# Side-chain swaps in a nanobody against HypA

The surface this nanobody covers is made of beta strands near the target's C-terminus, parts of other strands, and one side of a helix with the loop that follows it. It mixes greasy side chains with many charged ones. The target is the hydrogenase maturation factor HypA from Desulfovibrionales.

Target sequence: MHELSIAQSLLALIEDEMAKHGKEKLITVKVRHGRLSSVVPEALSMAFEVMTADSRLAGAALVMEETPVLLRCRDCSREFTPDPPTAAFAPCPGCGQELGHTVVSGRELYIEYLELE

Starting nanobody sequence: QLQLVESGGGLVQAGGSLRLSCTASGRPDYMGWFRQGPGKEREFVARIKWSDGSTYYADSVKGRFTISRDNAKNTLYLQMNSLKSEDTAVYYCAAMSGSGGPYPTIIRSWGKGTRVTVSS

Residues are numbered sequentially along each chain, without an antibody numbering scheme. Every structure here, and every gain, loss or tie, is computed rather than measured.

In the starting model, binder residues 105 to 107, in the long CDR3 loop, pair backbone to backbone with the target strand running from E112 to L116. The binder's framework also meets the target, through F34, residues 41 to 44 and W110. Each step makes one swap in the parent sequence, meaning the best design so far.

Step 1. P104F against the parent sequence: a large advantage to the parent in predicted binding. The binder's P104 rests against target I111, Y113 and L114, just ahead of the paired backbone. With phenylalanine there, the binder cannot be placed reliably on the target. Proline is compact and restricts the backbone, so the swap may both crowd the site and loosen the loop. P104 stays.

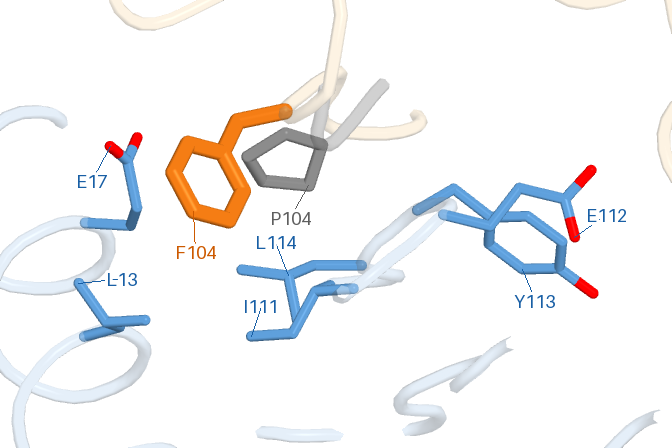
P104F, with the old side chain in gray, the new one in orange, and target residues including E17, I111, Y113 and L114 in blue. The close-ups each come from a single predicted structure, whose polar contacts are dashed; some don't hold up in repeat predictions, and the text doesn't count them.

Step 2. What happens to predicted binding with I106G is that it drops sharply. The binder's I106 lies between target E17 and H21 on the helix and L114 and L116 on the strand. Glycine has no side chain to fill that space and makes the backbone more flexible, either of which could explain why no dependable complex emerges. The parent keeps I106.

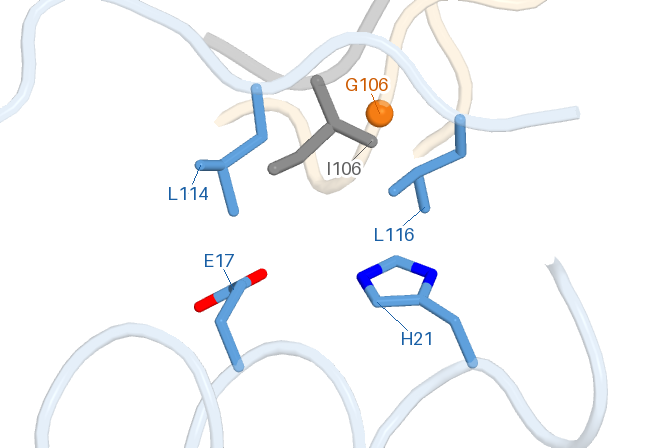
I106G, overlaid on the parent's pose, with target E17, H21, L114 and L116.

Step 3. R108W on the binder: modelled binding far down against the parent sequence. Near the end of CDR3, R108 hydrogen-bonds to target H21 and forms a salt bridge with target E24. The tryptophan variant has no trustworthy placement. The swap removes a charge and adds a broad, rigid ring system, which may be hard to fit here. It is dropped.

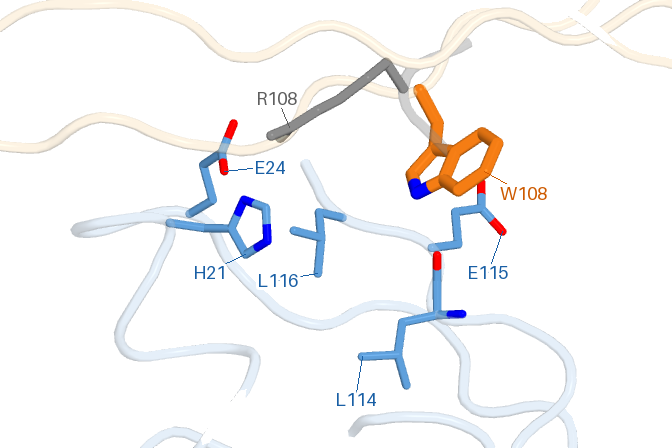
R108W, overlaid on the parent's pose, near target H21, E24 and L116.

Step 4. The predicted consequence of I106L is greatly weakened binding. Leucine has the same atoms as isoleucine but branches one carbon farther from the backbone. Where isoleucine nestles among target E17, H21, L114 and L116, leucine leaves the binder's position uncertain. This suggests that the site is sensitive to shape as well as greasiness, and I106 remains.

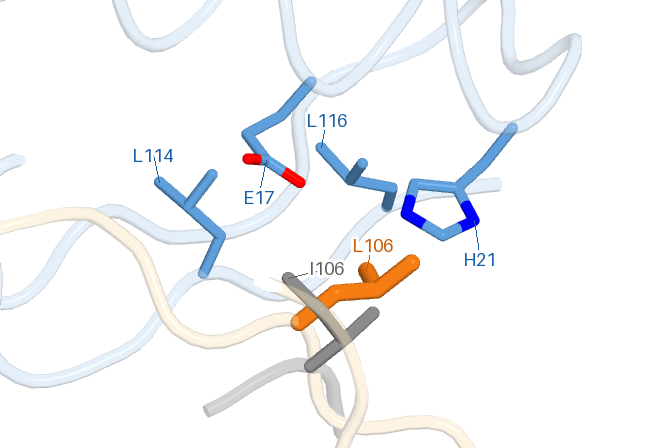
I106L among target E17, H21, L114 and L116.

Step 5. With I107K in place, the binder is predicted to fall far short of the parent sequence. Its I107 leans on target Y113 and E115 while making backbone hydrogen bonds to target L114 and L116. Lysine might look like a partner for E115, yet the model settles on no clear complex. A beta-branched side chain, one that forks next to the backbone, probably supports the strand better than a long, charged one. I107 is retained.

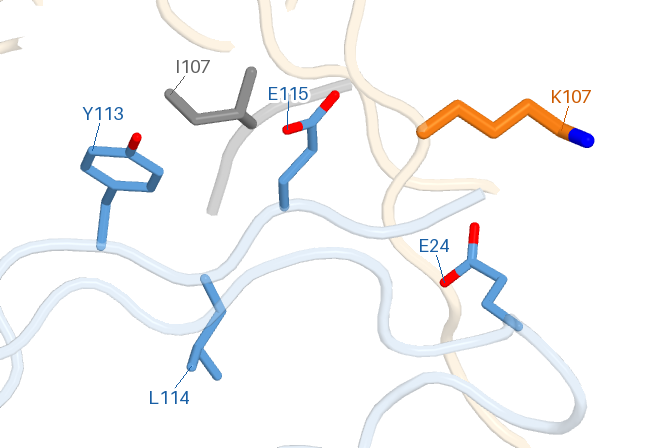
I107K, overlaid on the parent's pose, with target E24, Y113, L114 and E115.

Step 6. P102G against the parent sequence: the advantage in computed binding goes to the parent. The binder's P102 has no lasting contact with the target, and the glycine variant cannot be positioned with confidence, so contacts do not explain the loss. Proline may help by stiffening CDR3, and it stays.

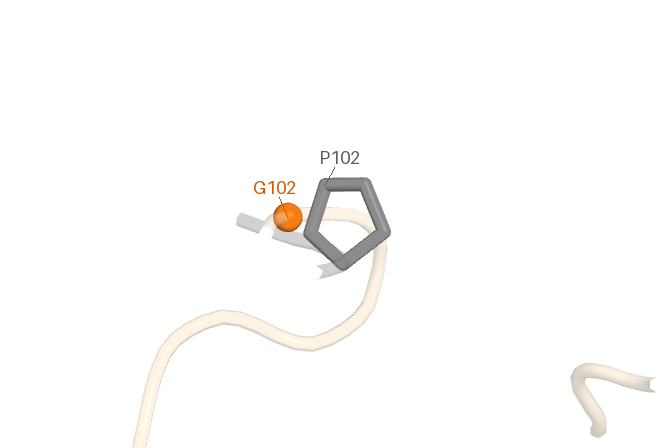
P102G in the binder, with no target residue near enough to be drawn.

Step 7. What happens with R108L is that predicted binding goes up. The binder gives up arginine's hydrogen bond to target H21 and its salt bridge with target E24, and leucine only grazes target K23 and L116. However, binder S97 and the backbone of G98 now hydrogen-bond to H21. The smaller side chain may let that part of the loop settle against the helix, outweighing the lost charge pair. R108L joins the parent sequence.

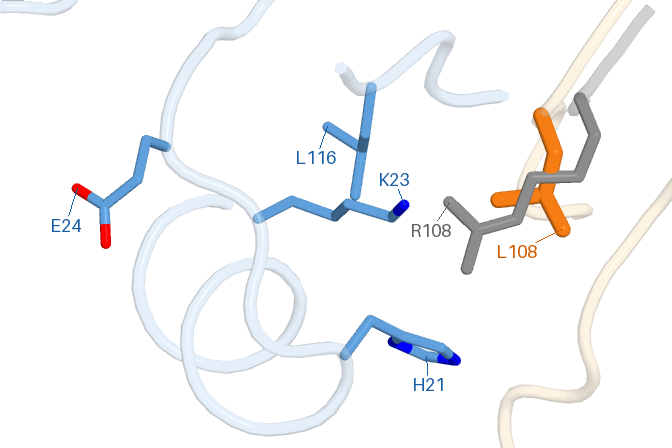
R108L beside target H21, K23, E24 and L116.

Step 8. I106T on the binder: expected binding far below that of the new parent sequence. Threonine hydrogen-bonds to target E17 and still touches H21 and L116, but no longer rests on L114. The backbone bonds from binder G98 to target H21 and from binder T105 to target E112 disappear, as does the contact of binder Y103 with E112. Threonine keeps the branching but seems too small and polar for this space. The swap is discarded.

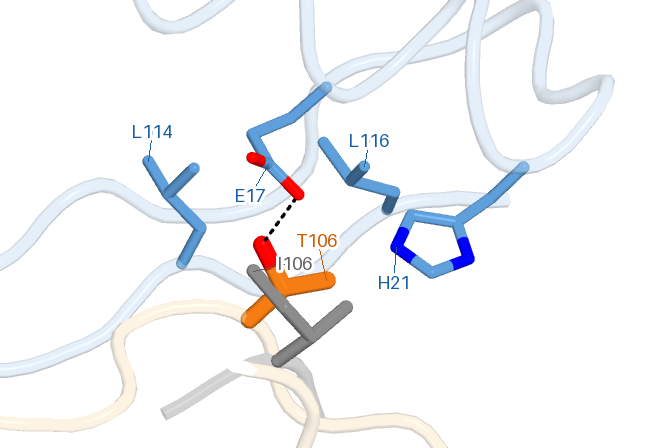
I106T with target E17, H21, L114 and L116.

Step 9. The consequence of L108F is much weaker predicted binding. Phenylalanine presses on target H21 and K23, where leucine only brushed the surface. Elsewhere, binder E43 loses its salt bridge with target R32, and binder F44 and I107 lose their packing against target E112 and L114, respectively. Together with the tryptophan result, this suggests that an aromatic ring here pushes the wider interface out of line. L108 stays.

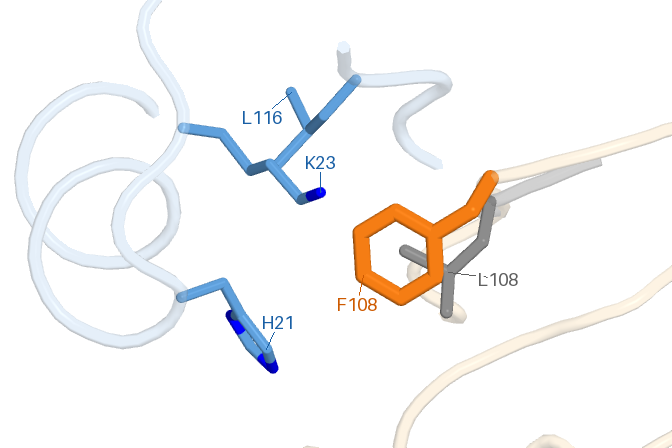
L108F next to target H21, K23 and L116.

Step 10. With I107Y in place, the binder is expected to underperform the parent sequence by a wide margin. In this parent, I107 lies against target Y113, L114 and E115, whereas the tyrosine variant yields no reliable arrangement of the two proteins. The ring may be too bulky for a place where the backbones must come close. Isoleucine is kept.

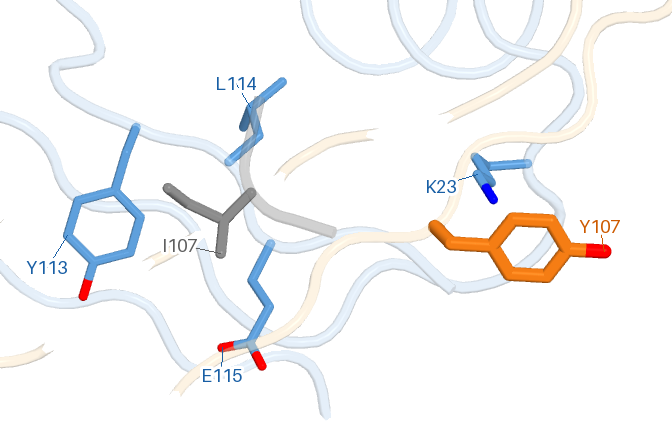
I107Y, overlaid on the parent's pose, with target K23, Y113, L114 and E115.

Step 11. Y103T against the parent sequence: modelled binding heavily favors the parent. The binder's Y103, in CDR3, spans target Y110 and E112, while threonine reaches only Y110. Binder F44 also leaves target E112, and binder E43 loses both its salt bridge to target R32 and its presumably unfavorable closeness to target E65. The ring may help seat the framework as well as the loop. Y103 remains.

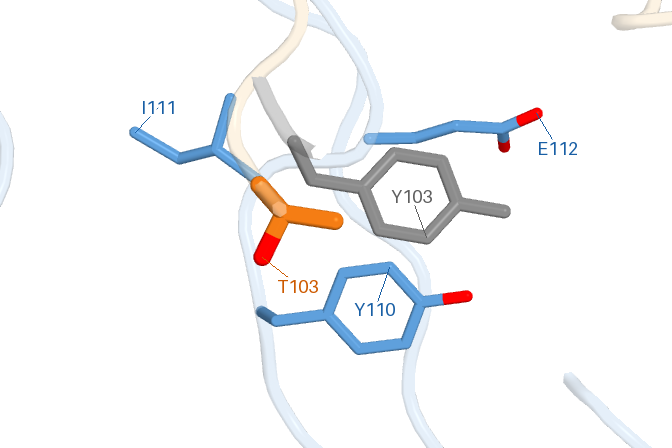
Y103T near target Y110, I111 and E112.

Step 12. What T105L does to predicted binding is raise it. Both residues make backbone hydrogen bonds to target E112 and L114, but leucine also lays its side chain against target Y113. Binder F34, I107 and W110 already touch that tyrosine, so leucine plausibly extends a hydrophobic cluster while preserving the strand pairing. T105L is carried forward alongside R108L.

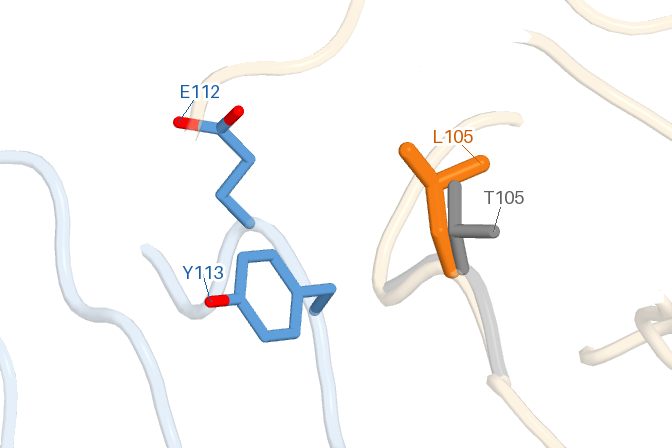
T105L beside target E112 and Y113.

Step 13. I107V on the binder: computed binding about level with the updated parent sequence. Valine, one carbon smaller, keeps the contact with target Y113 and the backbone bonds to L114 and L116, but gives up packing against L114 and E115. That packing appears dispensable as long as the residue is nonpolar and beta-branched, unlike lysine or tyrosine. With no clear gain, I107 stays.

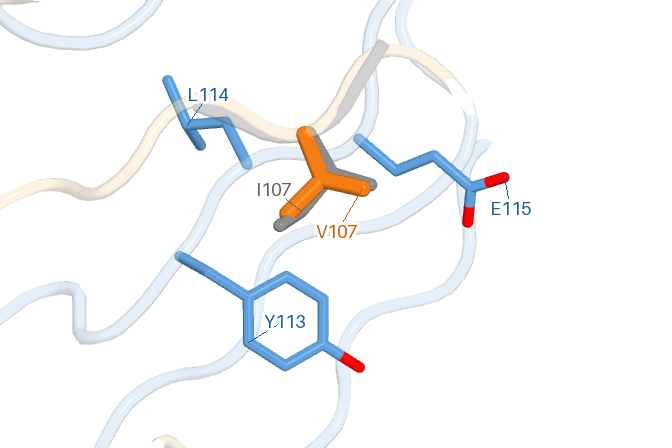
I107V with target Y113, L114 and E115.

Step 14. The modelled consequence of I106Y is severely weakened binding. Isoleucine's fit among target E17, H21, L114 and L116 gives way to a complex too uncertain to interpret. Tyrosine is probably too large for the gap between helix and strand. Since glycine, leucine and threonine also fare badly, the site seems to favor isoleucine's particular size and shape. The parent is unchanged.

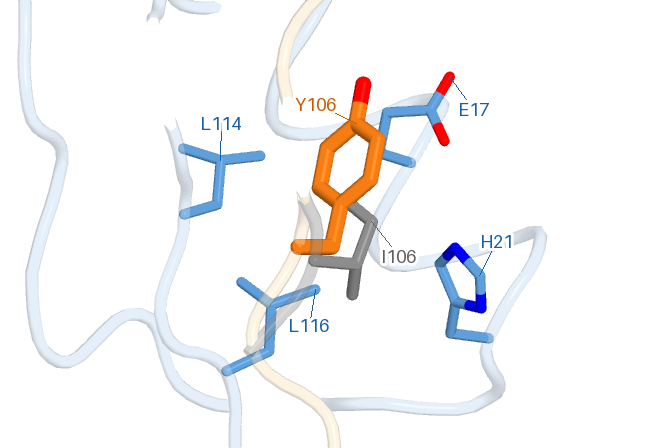
I106Y among target E17, H21, L114 and L116.

Step 15. With L105V in place, the binder roughly matches the parent sequence in predicted binding. Valine preserves the backbone bonds to target E112 and L114 and still touches Y113, while binder E41 picks up a contact with target E65. Valine is nearly the shape of the original threonine, which suggests that nonpolar character matters more here than length. L105 is retained.

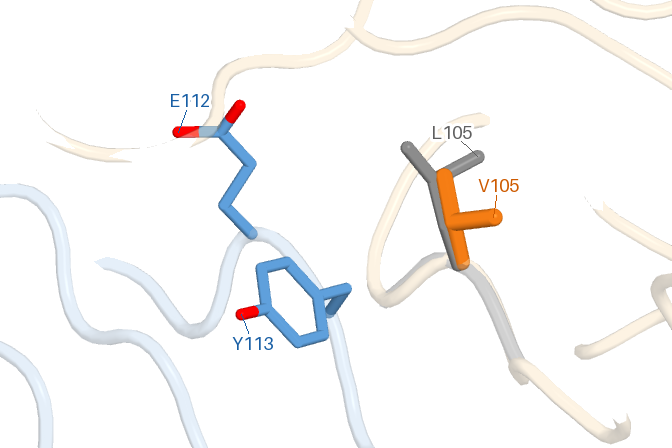
L105V next to target E112 and Y113.

Step 16. Y103I against the parent sequence: advantage to the parent in expected binding. Isoleucine stays in touch with target Y110 but loses tyrosine's contact with target E112. Being hydrophobic is apparently not enough, perhaps because a short, branched side chain cannot cover the same area as a flat ring. The swap is set aside.

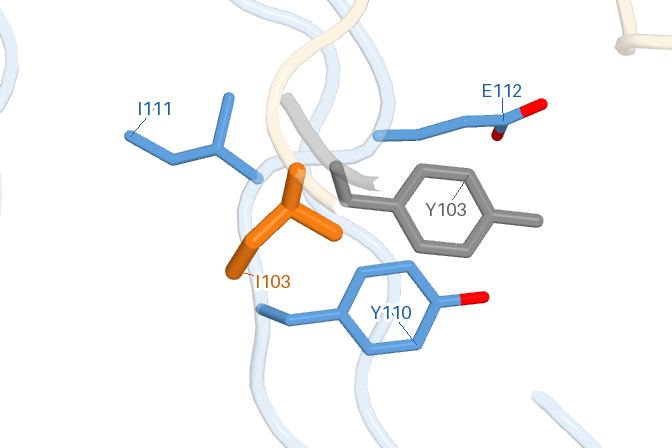
Y103I with target Y110, I111 and E112.

Step 17. What happens to modelled binding with Y103K is that it goes down. Lysine could in principle pair with target E112, but it touches only Y110, and the salt bridge between binder E43 and target R32 is lost. A complementary charge nearby seems a poor substitute for the ring's packing. Y103 stays.

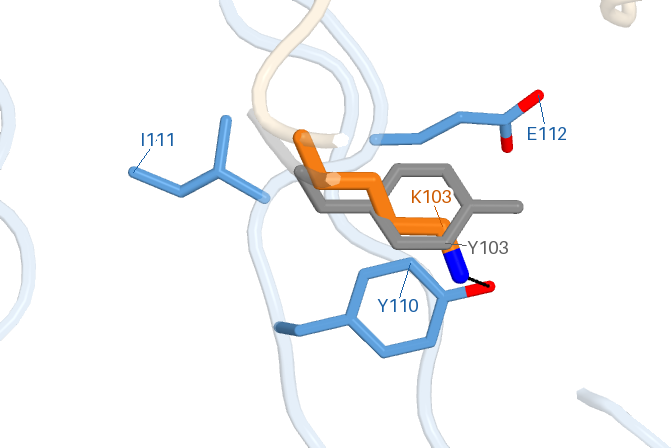
Y103K near target Y110, I111 and E112.

Step 18. Y103F on the binder: predicted binding about flat against the parent sequence. Phenylalanine lacks tyrosine's hydroxyl but still covers both target Y110 and E112, which threonine, isoleucine and lysine do not. The aromatic ring therefore looks like the useful part of this residue. The tie leaves the parent as it is.

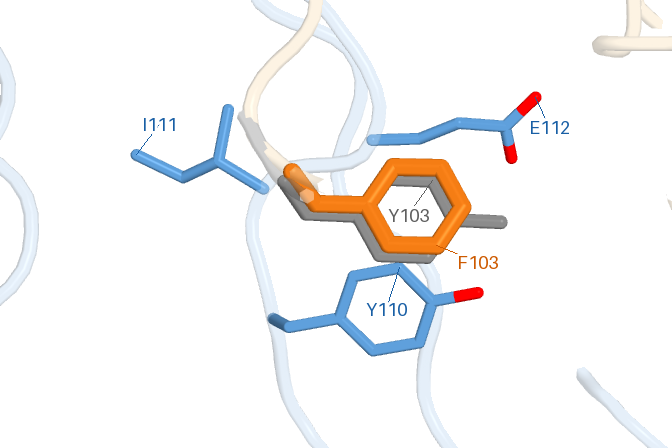
Y103F beside target Y110, I111 and E112.

The best design of the series is the starting nanobody with T105L and R108L. It ranks far above the start in predicted binding, and its interface is modelled with confidence.

Final sequence: QLQLVESGGGLVQAGGSLRLSCTASGRPDYMGWFRQGPGKEREFVARIKWSDGSTYYADSVKGRFTISRDNAKNTLYLQMNSLKSEDTAVYYCAAMSGSGGPYPLIILSWGKGTRVTVSS

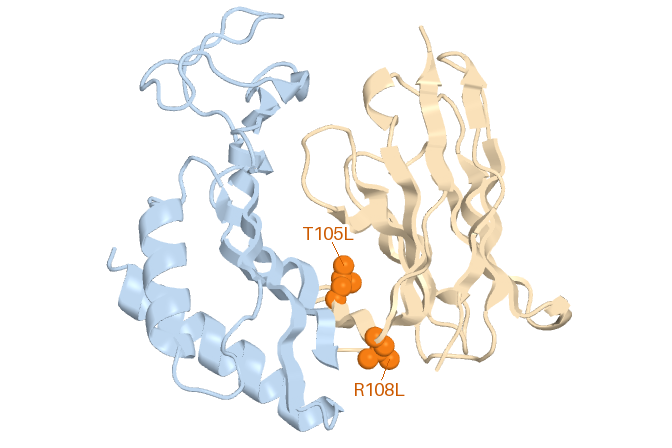
The whole final complex, with the target in pale blue, the binder in pale orange, and the side chains changed by T105L and R108L as orange spheres.

For this face of HypA, the predictions favor a binder whose CDR3 pairs with the target strand from E112 to L116, with binder positions 103 to 107 carrying the interface. They favor an aromatic ring at 103 to span target Y110 and E112, leucine or valine at 105 and isoleucine or valine at 107 to meet target Y113, and specifically isoleucine at 106, between helix and strand. Proline is preferred at 102 and 104, though each is compared with only one alternative. At 108, leucine does best of the residues tried, possibly by letting binder S97 and G98 reach target H21.

Around this core, the final model keeps binder F34 and W110 against target Y113, binder F44 against target E112, and binder E43 paired with target R32, although none of these framework residues is itself swapped. The predictions argue against aromatic bulk at binder positions 104, 106, 107 and 108, against glycine at 102 or 106, and against lysine at 103 or 107, despite the nearby glutamates. They also disfavor a new local contact, as with threonine at 106 or phenylalanine at 108, when it comes at the expense of packing and bonding elsewhere.